Biochemist: An arginine on one helix of KhpA, a bacterial RNA-binding protein, offers a binder both a positive charge and a long stem to rest against. That protein is our target, and the binder is a nanobody, numbered sequentially along its chain.

Target: MKQLVETIVKALVDSPEEVVVTEIAGEQSVTYEIKVGQKDTGKVIGKMGHTAQAIRTIIRAASAKTGKSATVQIDSMNDEQAETGLEEEQ

Starting nanobody: QVQLVESGGGLVQAGDSLRLSCAASGLTSSINELGWFRQAPGREREFVASILWSGTPHYGTDSVKGRFAISRDNAKNTMYLQMNSLKPEDTAVYYCAAEAVRRGKFGYFYWGQGTQVTVSS

A model of the two together, with the target as the first chain:
């Protein structure tokens, strides 16, 4: 499952070497945290999240064999800034 | 802003039914699905069920799938979880949540305050 997710995401991005997929397995669920280069987040998420939803759908179908549900989270790899309090409206 | 408010929790006996409601406001087109999670004391929060905008449901485990039914009323922006044949193991705080696209991120970022469900034997 982790390798399948990596393969799909790497095919979508410009910097496949920056793709990191982490599998966080719980008792009844699994979370795939997908981190990509900052410039690639839009390519993996897609307009209105359509690409990310497609990835989630495939993963859920594949995970059904294990009796666990899957969730997907996508973020950028270089998230070192302090994000709190950055509410610049505009 | 997105707000999710759960209701319908309570104390019931094993074998009883409950229907939880999640009133959603401030939903945007960036919301992909709504879901229910639950957390029992001393345990990790776990996925229970979710429903896509299309109405397609997804359930966490076979024991939940046979007893729980998720639905939504798009006109009221309300999601429901019908819980039948309740067992003491179903005792938990039940959370409504929304999966969204947000600032280059995708995932469940919006959560309600939770409603307590207690099932006595």
């Amino acid at each position: 499952m982790k390798q399948l997710v990596e393969t799909i995401v790497k095919a979508l991005v410009d910097s496949p070497e920056e793709v990191v997929v982490t599998e966080i397995a719980g008792e009844q669920s699994v979370t795939y945290e997908i981190k990509v280069g900052q410039k690639d987040t839009g390519k993996v998420i897609g307009k209105m999240g359509h690409t990310a939803q497609a990835i989630r759908t495939i993963i859920r179908a594949a995970s059904a064999k294990t009796g666990k549900s899957a969730t997907v989270q996508i973020d950028s790899m270089n998230d070192e800034q302090a994000e709190t309090g950055l509410e610049e409206e505009q | 802003q997105v707000q999710l408010v759960e209701s319908g929790g309570g104390l019931v006996q094993a074998g009883d039914s409950l229907r939880l409601s999640c009133a959603a406001s401030g939903l945007t087109s960036s919301i992909n699905e709504l879901g229910w999670f639950r957390q029992a004391p001393g345990r990790e929060r776990e996925f229970v069920a979710s429903i896509l905008w299309s109405g397609t449901p997804h359930y966490g485990t076979d024991s939940v799938k046979g007893r729980f039914a998720i639905s939504r009323d798009n006109a009221k922006n309300t999601m429901y979880l019908q819980m039948n044949s309740l067992k003491p193991e179903d005792t938990a705080v039940y959370y409504c949540a929304a999966e969204a696209v947000r600032r280059g991120k995708f995932g469940y970022f919006y959560w309600g305050q939770g409603t307590q469900v207690t099932v006595s034997s």

How do they meet?

Structural biologist: That arginine is the target's Arg56. It forms salt bridges with the binder's Glu33 and Glu99, and Glu33 also pairs with the target's Arg60. The binder's Phe106, in CDR3, lies against the target's Ile45, Ala52, Gln53 and Ile74, with a backbone-to-backbone hydrogen bond to Ile74. None of these nanobodies has been made or assayed, so every structure and outcome is a prediction.

Biochemist: The first step is K105R, in CDR3. What happens?

Structural biologist: By the model, binding is about as likely as before. Arginine keeps the lysine's salt bridge to the target's Asp75, though it no longer nestles against that residue. Either positive group seems to serve. The starting design remains the baseline, our best so far.

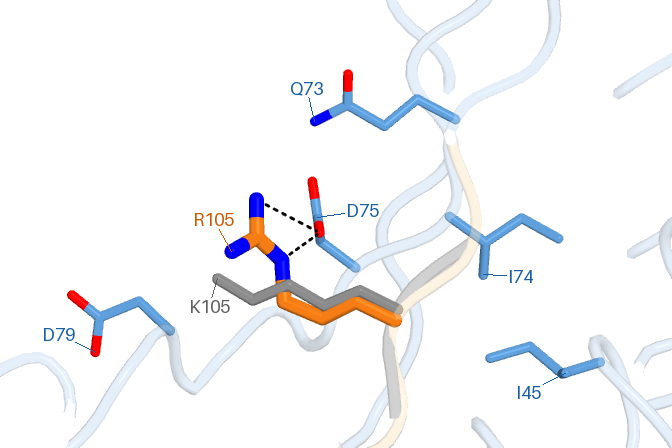
K105R near the target's Asp75 and Ile74, with the old side chain gray, the new one orange and target residues blue. Throughout, dashed lines are the polar contacts of just the one model drawn; a bond that most other predictions lack is treated as absent in the text.

Biochemist: And H58Y, in CDR2?

Structural biologist: The model finds it more likely to bind. Like histidine, tyrosine rests on the target's Arg60, but it adds a hydrogen bond to the backbone of Ala70. The longer reach of its hydroxyl plausibly explains the gain. Tyr58 joins the baseline.

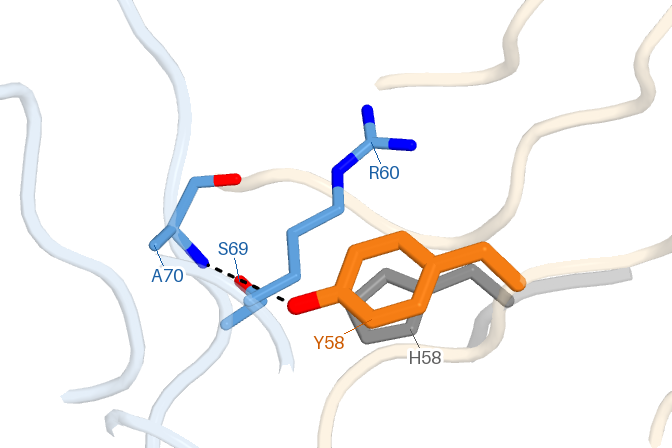
H58Y with the target's Arg60, Ser69 and Ala70.

Biochemist: What about Y108W, in CDR3?

Structural biologist: Predicted binding becomes more likely, and we keep the mutation. The tyrosine only grazes the target's Arg60, whereas tryptophan settles against Thr71. Its broader ring probably covers surface that tyrosine cannot.

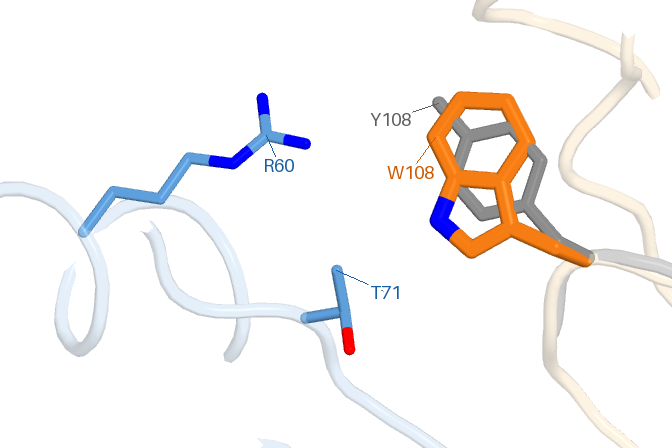
Y108W with the target's Arg60 and Thr71.

Biochemist: Next is S30G+Y58F+E99I+G104I.

Structural biologist: That is far less likely to bind, and the model cannot place it reliably. Phe58 lacks the hydroxyl that bonds to the target's Ala70, and Ile99 cannot pair with Arg56. Gly30 and Ile104 replace small residues at the fringe of the interface. No single mutation can be blamed.

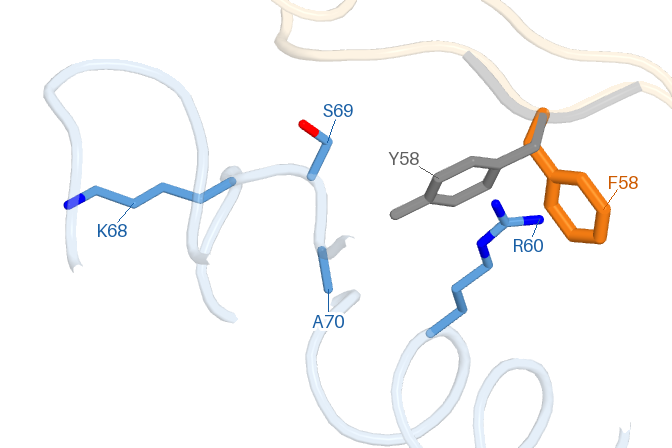
Y58F, with the variant laid onto the earlier pose, near the target's Arg60, Ser69 and Ala70.

Biochemist: How does S29M+S30I+Y58V+F106L fare?

Structural biologist: Its predicted chance of binding drops sharply, with no dependable pose. Two CDR1 serines near the target's Met48 become greasy, and the rings lying on its Arg60 and Ile74 give way to smaller branched side chains. Losing those flat surfaces could be costly, though the effects are entangled.

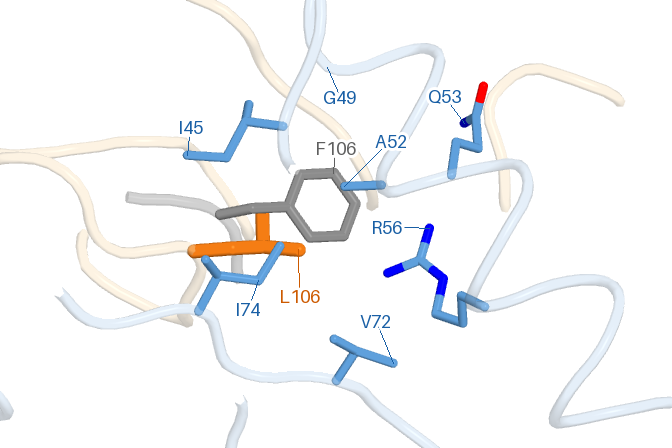
F106L among the target's Ile45, Ala52, Gln53 and Ile74.

Biochemist: And Y58F+E99G+K105S+F106W?

Structural biologist: Much less likely to bind, by the model, which finds no convincing arrangement. The binder gives up charges that pair with the target's Arg56 and Asp75, loses the Tyr58 hydroxyl and enlarges the ring at 106. Any of these might contribute.

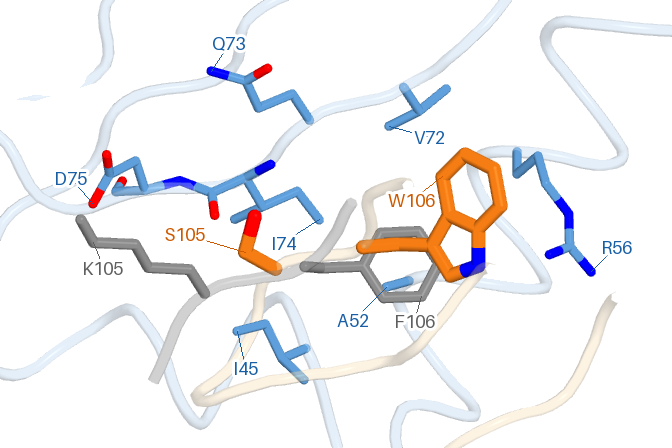
F106W and K105S, with the variant laid onto the earlier pose, near the target's Ala52, Ile74 and Asp75.

Biochemist: What does S29G do alone, in CDR1?

Structural biologist: It leaves the modelled likelihood of binding essentially unchanged. Serine and glycine both just brush the target's Met48, so this side chain appears to do little. The baseline keeps serine.

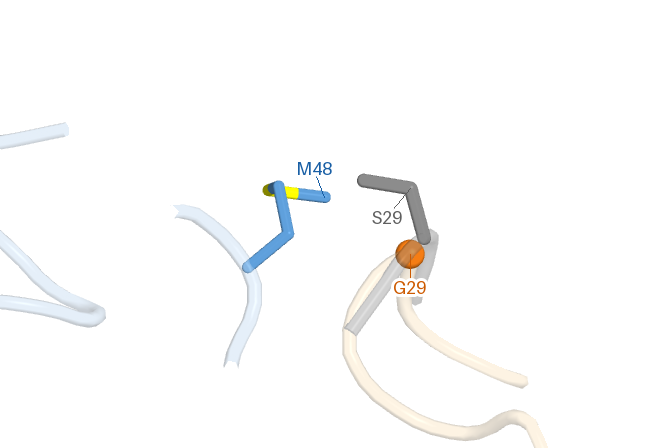
S29G beside the target's Met48.

Biochemist: Then E33D+P57A+Y58F+A100G?

Structural biologist: The model makes binding far less likely, and the nanobody shifts. Asp33 still bridges the target's Arg56 and Arg60, but Phe58 moves to Thr57, leaving Arg60, Ser69 and the Ala70 bond behind. Binder positions 57 and 100 make no lasting contact either way. The framework gains contact with the target's Thr71 and Gly26, while its Gln28 and Ile45 lose partners. Keeping those salt bridges is apparently not enough.

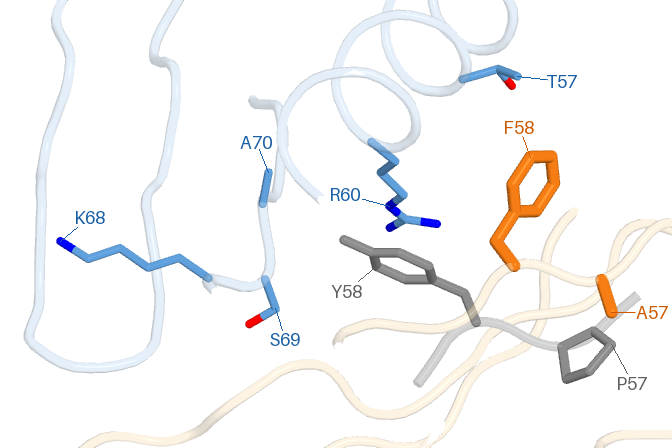
Y58F and P57A near the target's Thr57, Arg60 and Ala70.

Biochemist: What comes of S30W+E99A+G104V+F106M?

Structural biologist: A design much less likely to bind, by the model, and with no trustworthy pose. Alanine cannot bridge to the target's Arg56, flexible methionine replaces the ring against Ile74, and positions 30 and 104 gain bulk. Lost contacts and crowding are both possible causes.

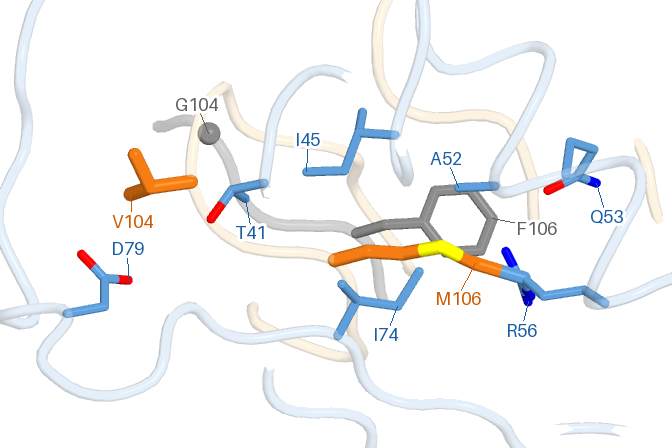
F106M and G104V near the target's Thr41, Ile45, Ala52 and Ile74.

Biochemist: And L52V+E99S+K105Y+W108E?

Structural biologist: Binding is predicted to be far less likely, and the placement is uncertain. The binder's Leu52, which skims the target's Arg56, shrinks. The charges facing Arg56 and Asp75 disappear, and an acid replaces the tryptophan on Thr71. Their separate costs are unknown.

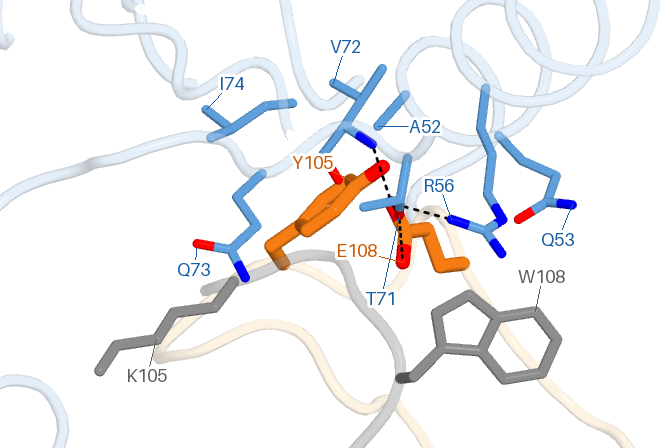
K105Y and W108E near the target's Arg56, Thr71 and Ile74.

Biochemist: What about F106Y by itself?

Structural biologist: That one hydroxyl leaves the design far less likely to bind, by the model. The ring keeps the target's Ile45, Ala52 and Ile74, and the backbone bond holds, but contact with Gln53 goes, as does the bond from the binder's Tyr58 to Ala70. I infer that this largely nonpolar spot has little room for an extra polar group.

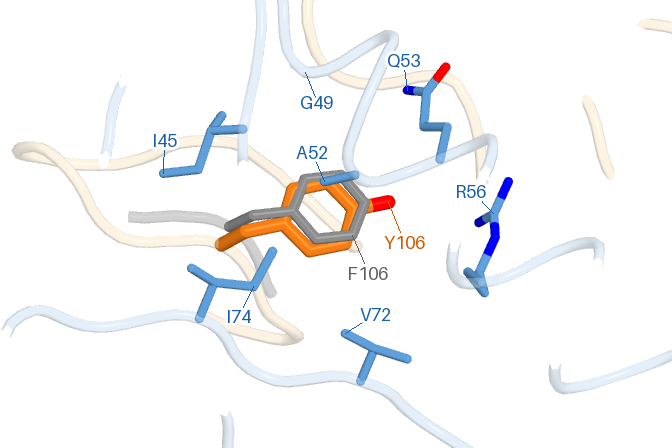
F106Y among the target's Ile45, Ala52, Gln53 and Ile74.

Biochemist: Next, N32F+S54D+Y58F+G104F.

Structural biologist: The model rates it less likely to bind, in a shifted pose. Phe32 leans more fully on the target's Gln53, and the binder's Phe106 gains Arg56, but Phe104 only skims its surroundings and Asp54 finds no steady partner. Phe58 keeps Arg60 while losing Ser69 and the Ala70 bond, and Lys105 loses its bridge to Asp75. The new nonpolar contacts seem not to repay the polar ones lost.

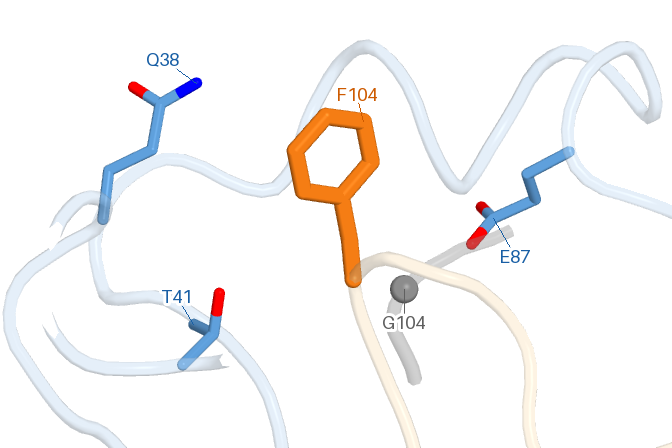
G104F near the target's Gln38, Thr41 and Glu87.

Biochemist: And F106W alone?

Structural biologist: By the model, it is much less likely to bind. Tryptophan keeps phenylalanine's contacts and adds the target's Arg56 and Val72, while the binder's Asn32 gains a hydrogen bond to Gln53. These contacts do not explain the loss. Taken with tyrosine, it suggests that enlarging this ring spoils the fit.

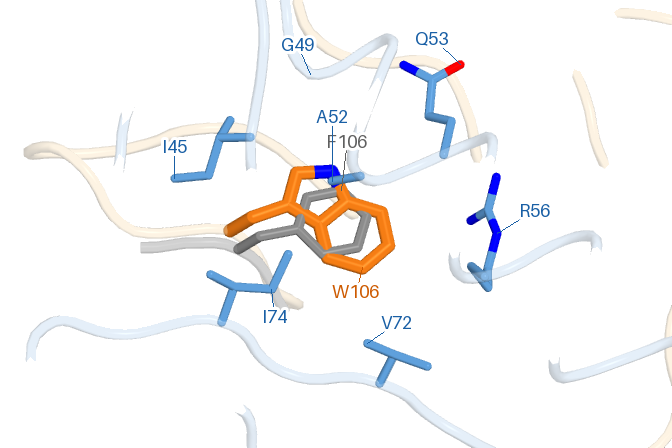
F106W among the target's Ile45, Ala52, Arg56, Val72 and Ile74.

Biochemist: How about S29G+E99S+A100G+K105R?

Structural biologist: This combination is more likely to bind, by the model, and becomes the baseline. Ser99 hydrogen-bonds to the target's Arg56 in place of the salt bridge, and Arg105 keeps Asp75 while reaching Ala82. Gly29 still brushes Met48, and Gly100 has no steady contact. New hydrogen bonds join the binder's Asn32, Glu33 and Ser50 to the target's Met48 backbone, Gln53 and Arg60, respectively. Meanwhile Tyr58 lets go of Ser69 and Ala70, and Phe106 of Ile45, so those contacts are dispensable here.

S29G and K105R each change little alone, and E99S and A100G each appear in a poorer combination. Perhaps a more flexible CDR3 lets the interface resettle, but the credit belongs to the set.

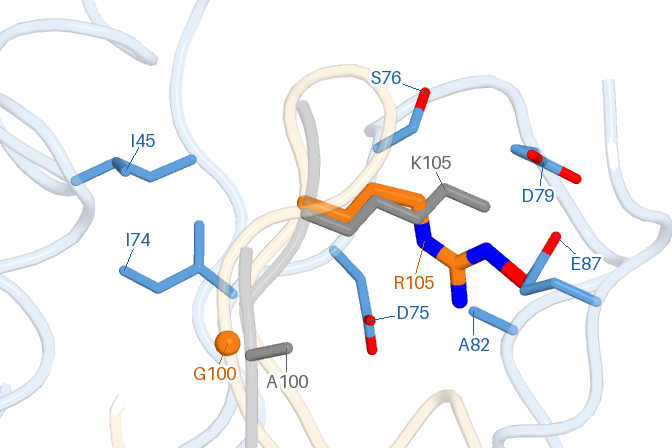
K105R and A100G near the target's Ile74, Asp75 and Ala82.

Biochemist: From there, S99R?

Structural biologist: Binding becomes far less likely in the model, with no reliable pose. Serine's hydrogen bond partner is the target's Arg56, so the mutation would put a bulky positive group beside another. Repulsion or crowding is the probable cause.

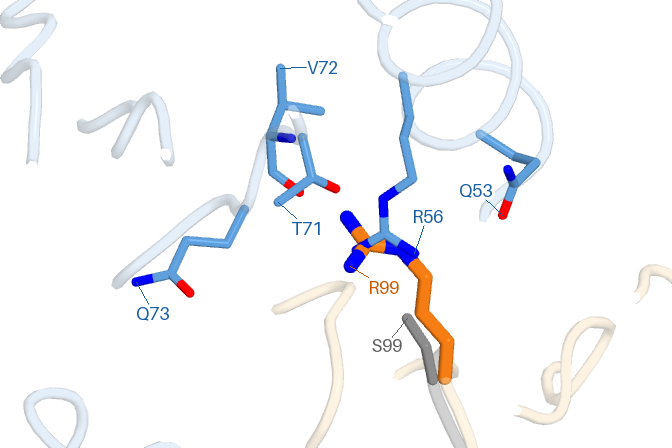
S99R, with the variant laid onto the earlier pose, near the target's Gln53 and Arg56.

Biochemist: And R102K, in CDR3?

Structural biologist: The predicted chance of binding hardly moves. Arginine hydrogen-bonds to the backbone of the target's Glu87, while lysine holds no steady contact. That bond, to a probably mobile tail, seems to be worth little. Arg102 stays.

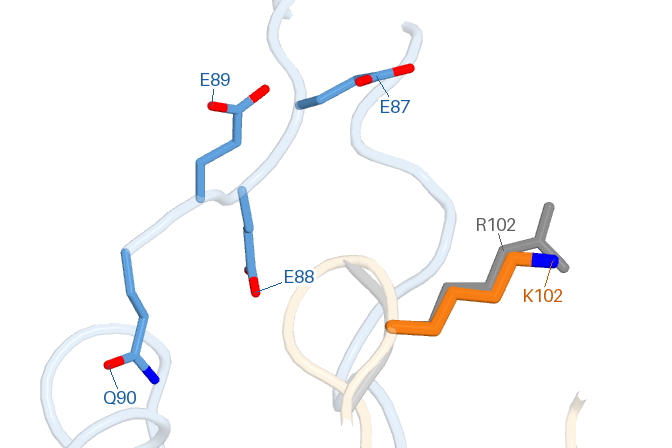
R102K near the target's Glu87, Glu88 and Glu89.

Biochemist: What of S30A+S50L+G104A+R105P?

Structural biologist: It comes out far less likely to bind, and the model settles on no clear pose. Leu50 cannot make serine's hydrogen bond to the target's Arg60. Pro105 removes the charge facing Asp75 and, along with Ala104, may stiffen CDR3. Ala30 alters the contact with Met48. Again, the causes cannot be separated.

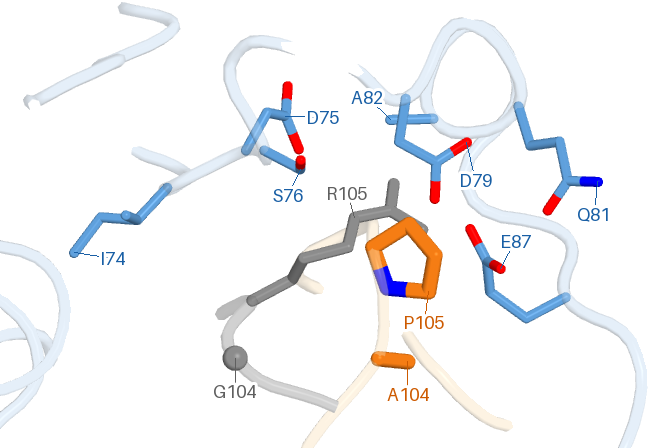
R105P and G104A, with the variant laid onto the earlier pose, near the target's Ile74, Asp75 and Ala82.

Biochemist: And S30G alone?

Structural biologist: Neither more nor less likely to bind, by the model. Serine rests on the target's Met48 and glycine merely brushes it, so that contact seems minor. The baseline stands.

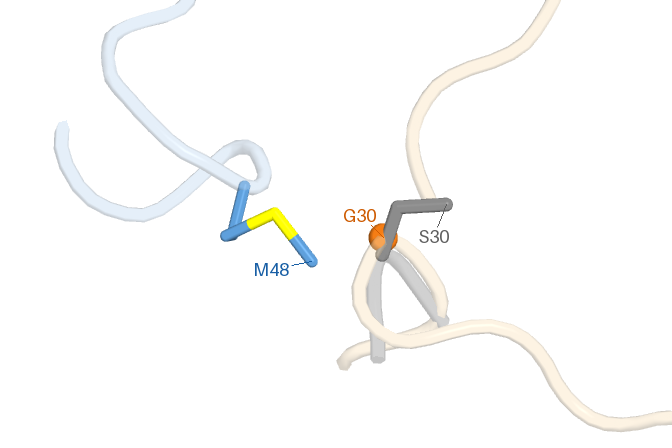
S30G beside the target's Met48.

Biochemist: Which design is best overall?

Structural biologist: The one carrying S29G+H58Y+E99S+A100G+K105R+Y108W. The model finds it far more likely to bind than the start and is confident in its interface.

Final nanobody: QVQLVESGGGLVQAGDSLRLSCAASGLTGSINELGWFRQAPGREREFVASILWSGTPYYGTDSVKGRFAISRDNAKNTMYLQMNSLKPEDTAVYYCAASGVRRGRFGWFYWGQGTQVTVSS

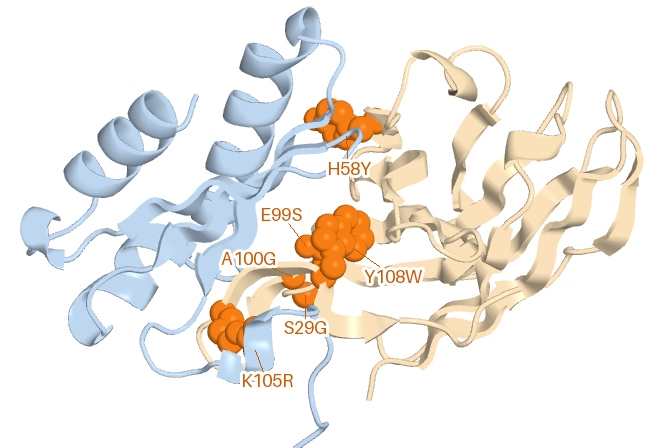
The whole final complex, with the target pale blue, the binder pale orange and side chains that differ from the start as orange spheres.

Biochemist: So what does this target want from a binder?

Structural biologist: The predictions favor phenylalanine at binder position 106, against the target's Ala52, Gln53, Arg56 and Ile74, with its backbone bonded to Ile74. Around the target's Arg56 and Arg60, they favor acidic or small polar partners, here Glu33, Ser50 and Ser99, with Tyr58 lying on Arg60. Position 105 suits a positive side chain facing the target's Asp75. Tryptophan is preferred to tyrosine at 108, although its Thr71 contact is not a firm part of the final interface. Binder positions 29 and 30 tolerate glycine, and 102 tolerates lysine.

The clearest things to avoid are tyrosine or tryptophan at 106 and arginine at 99. Replacing Tyr58 or Gly104 also goes with poorer predictions, but only in combinations, so that warning is weaker. Extra contact alone does not improve predicted binding here; the side chain's size and charge have to suit the spot.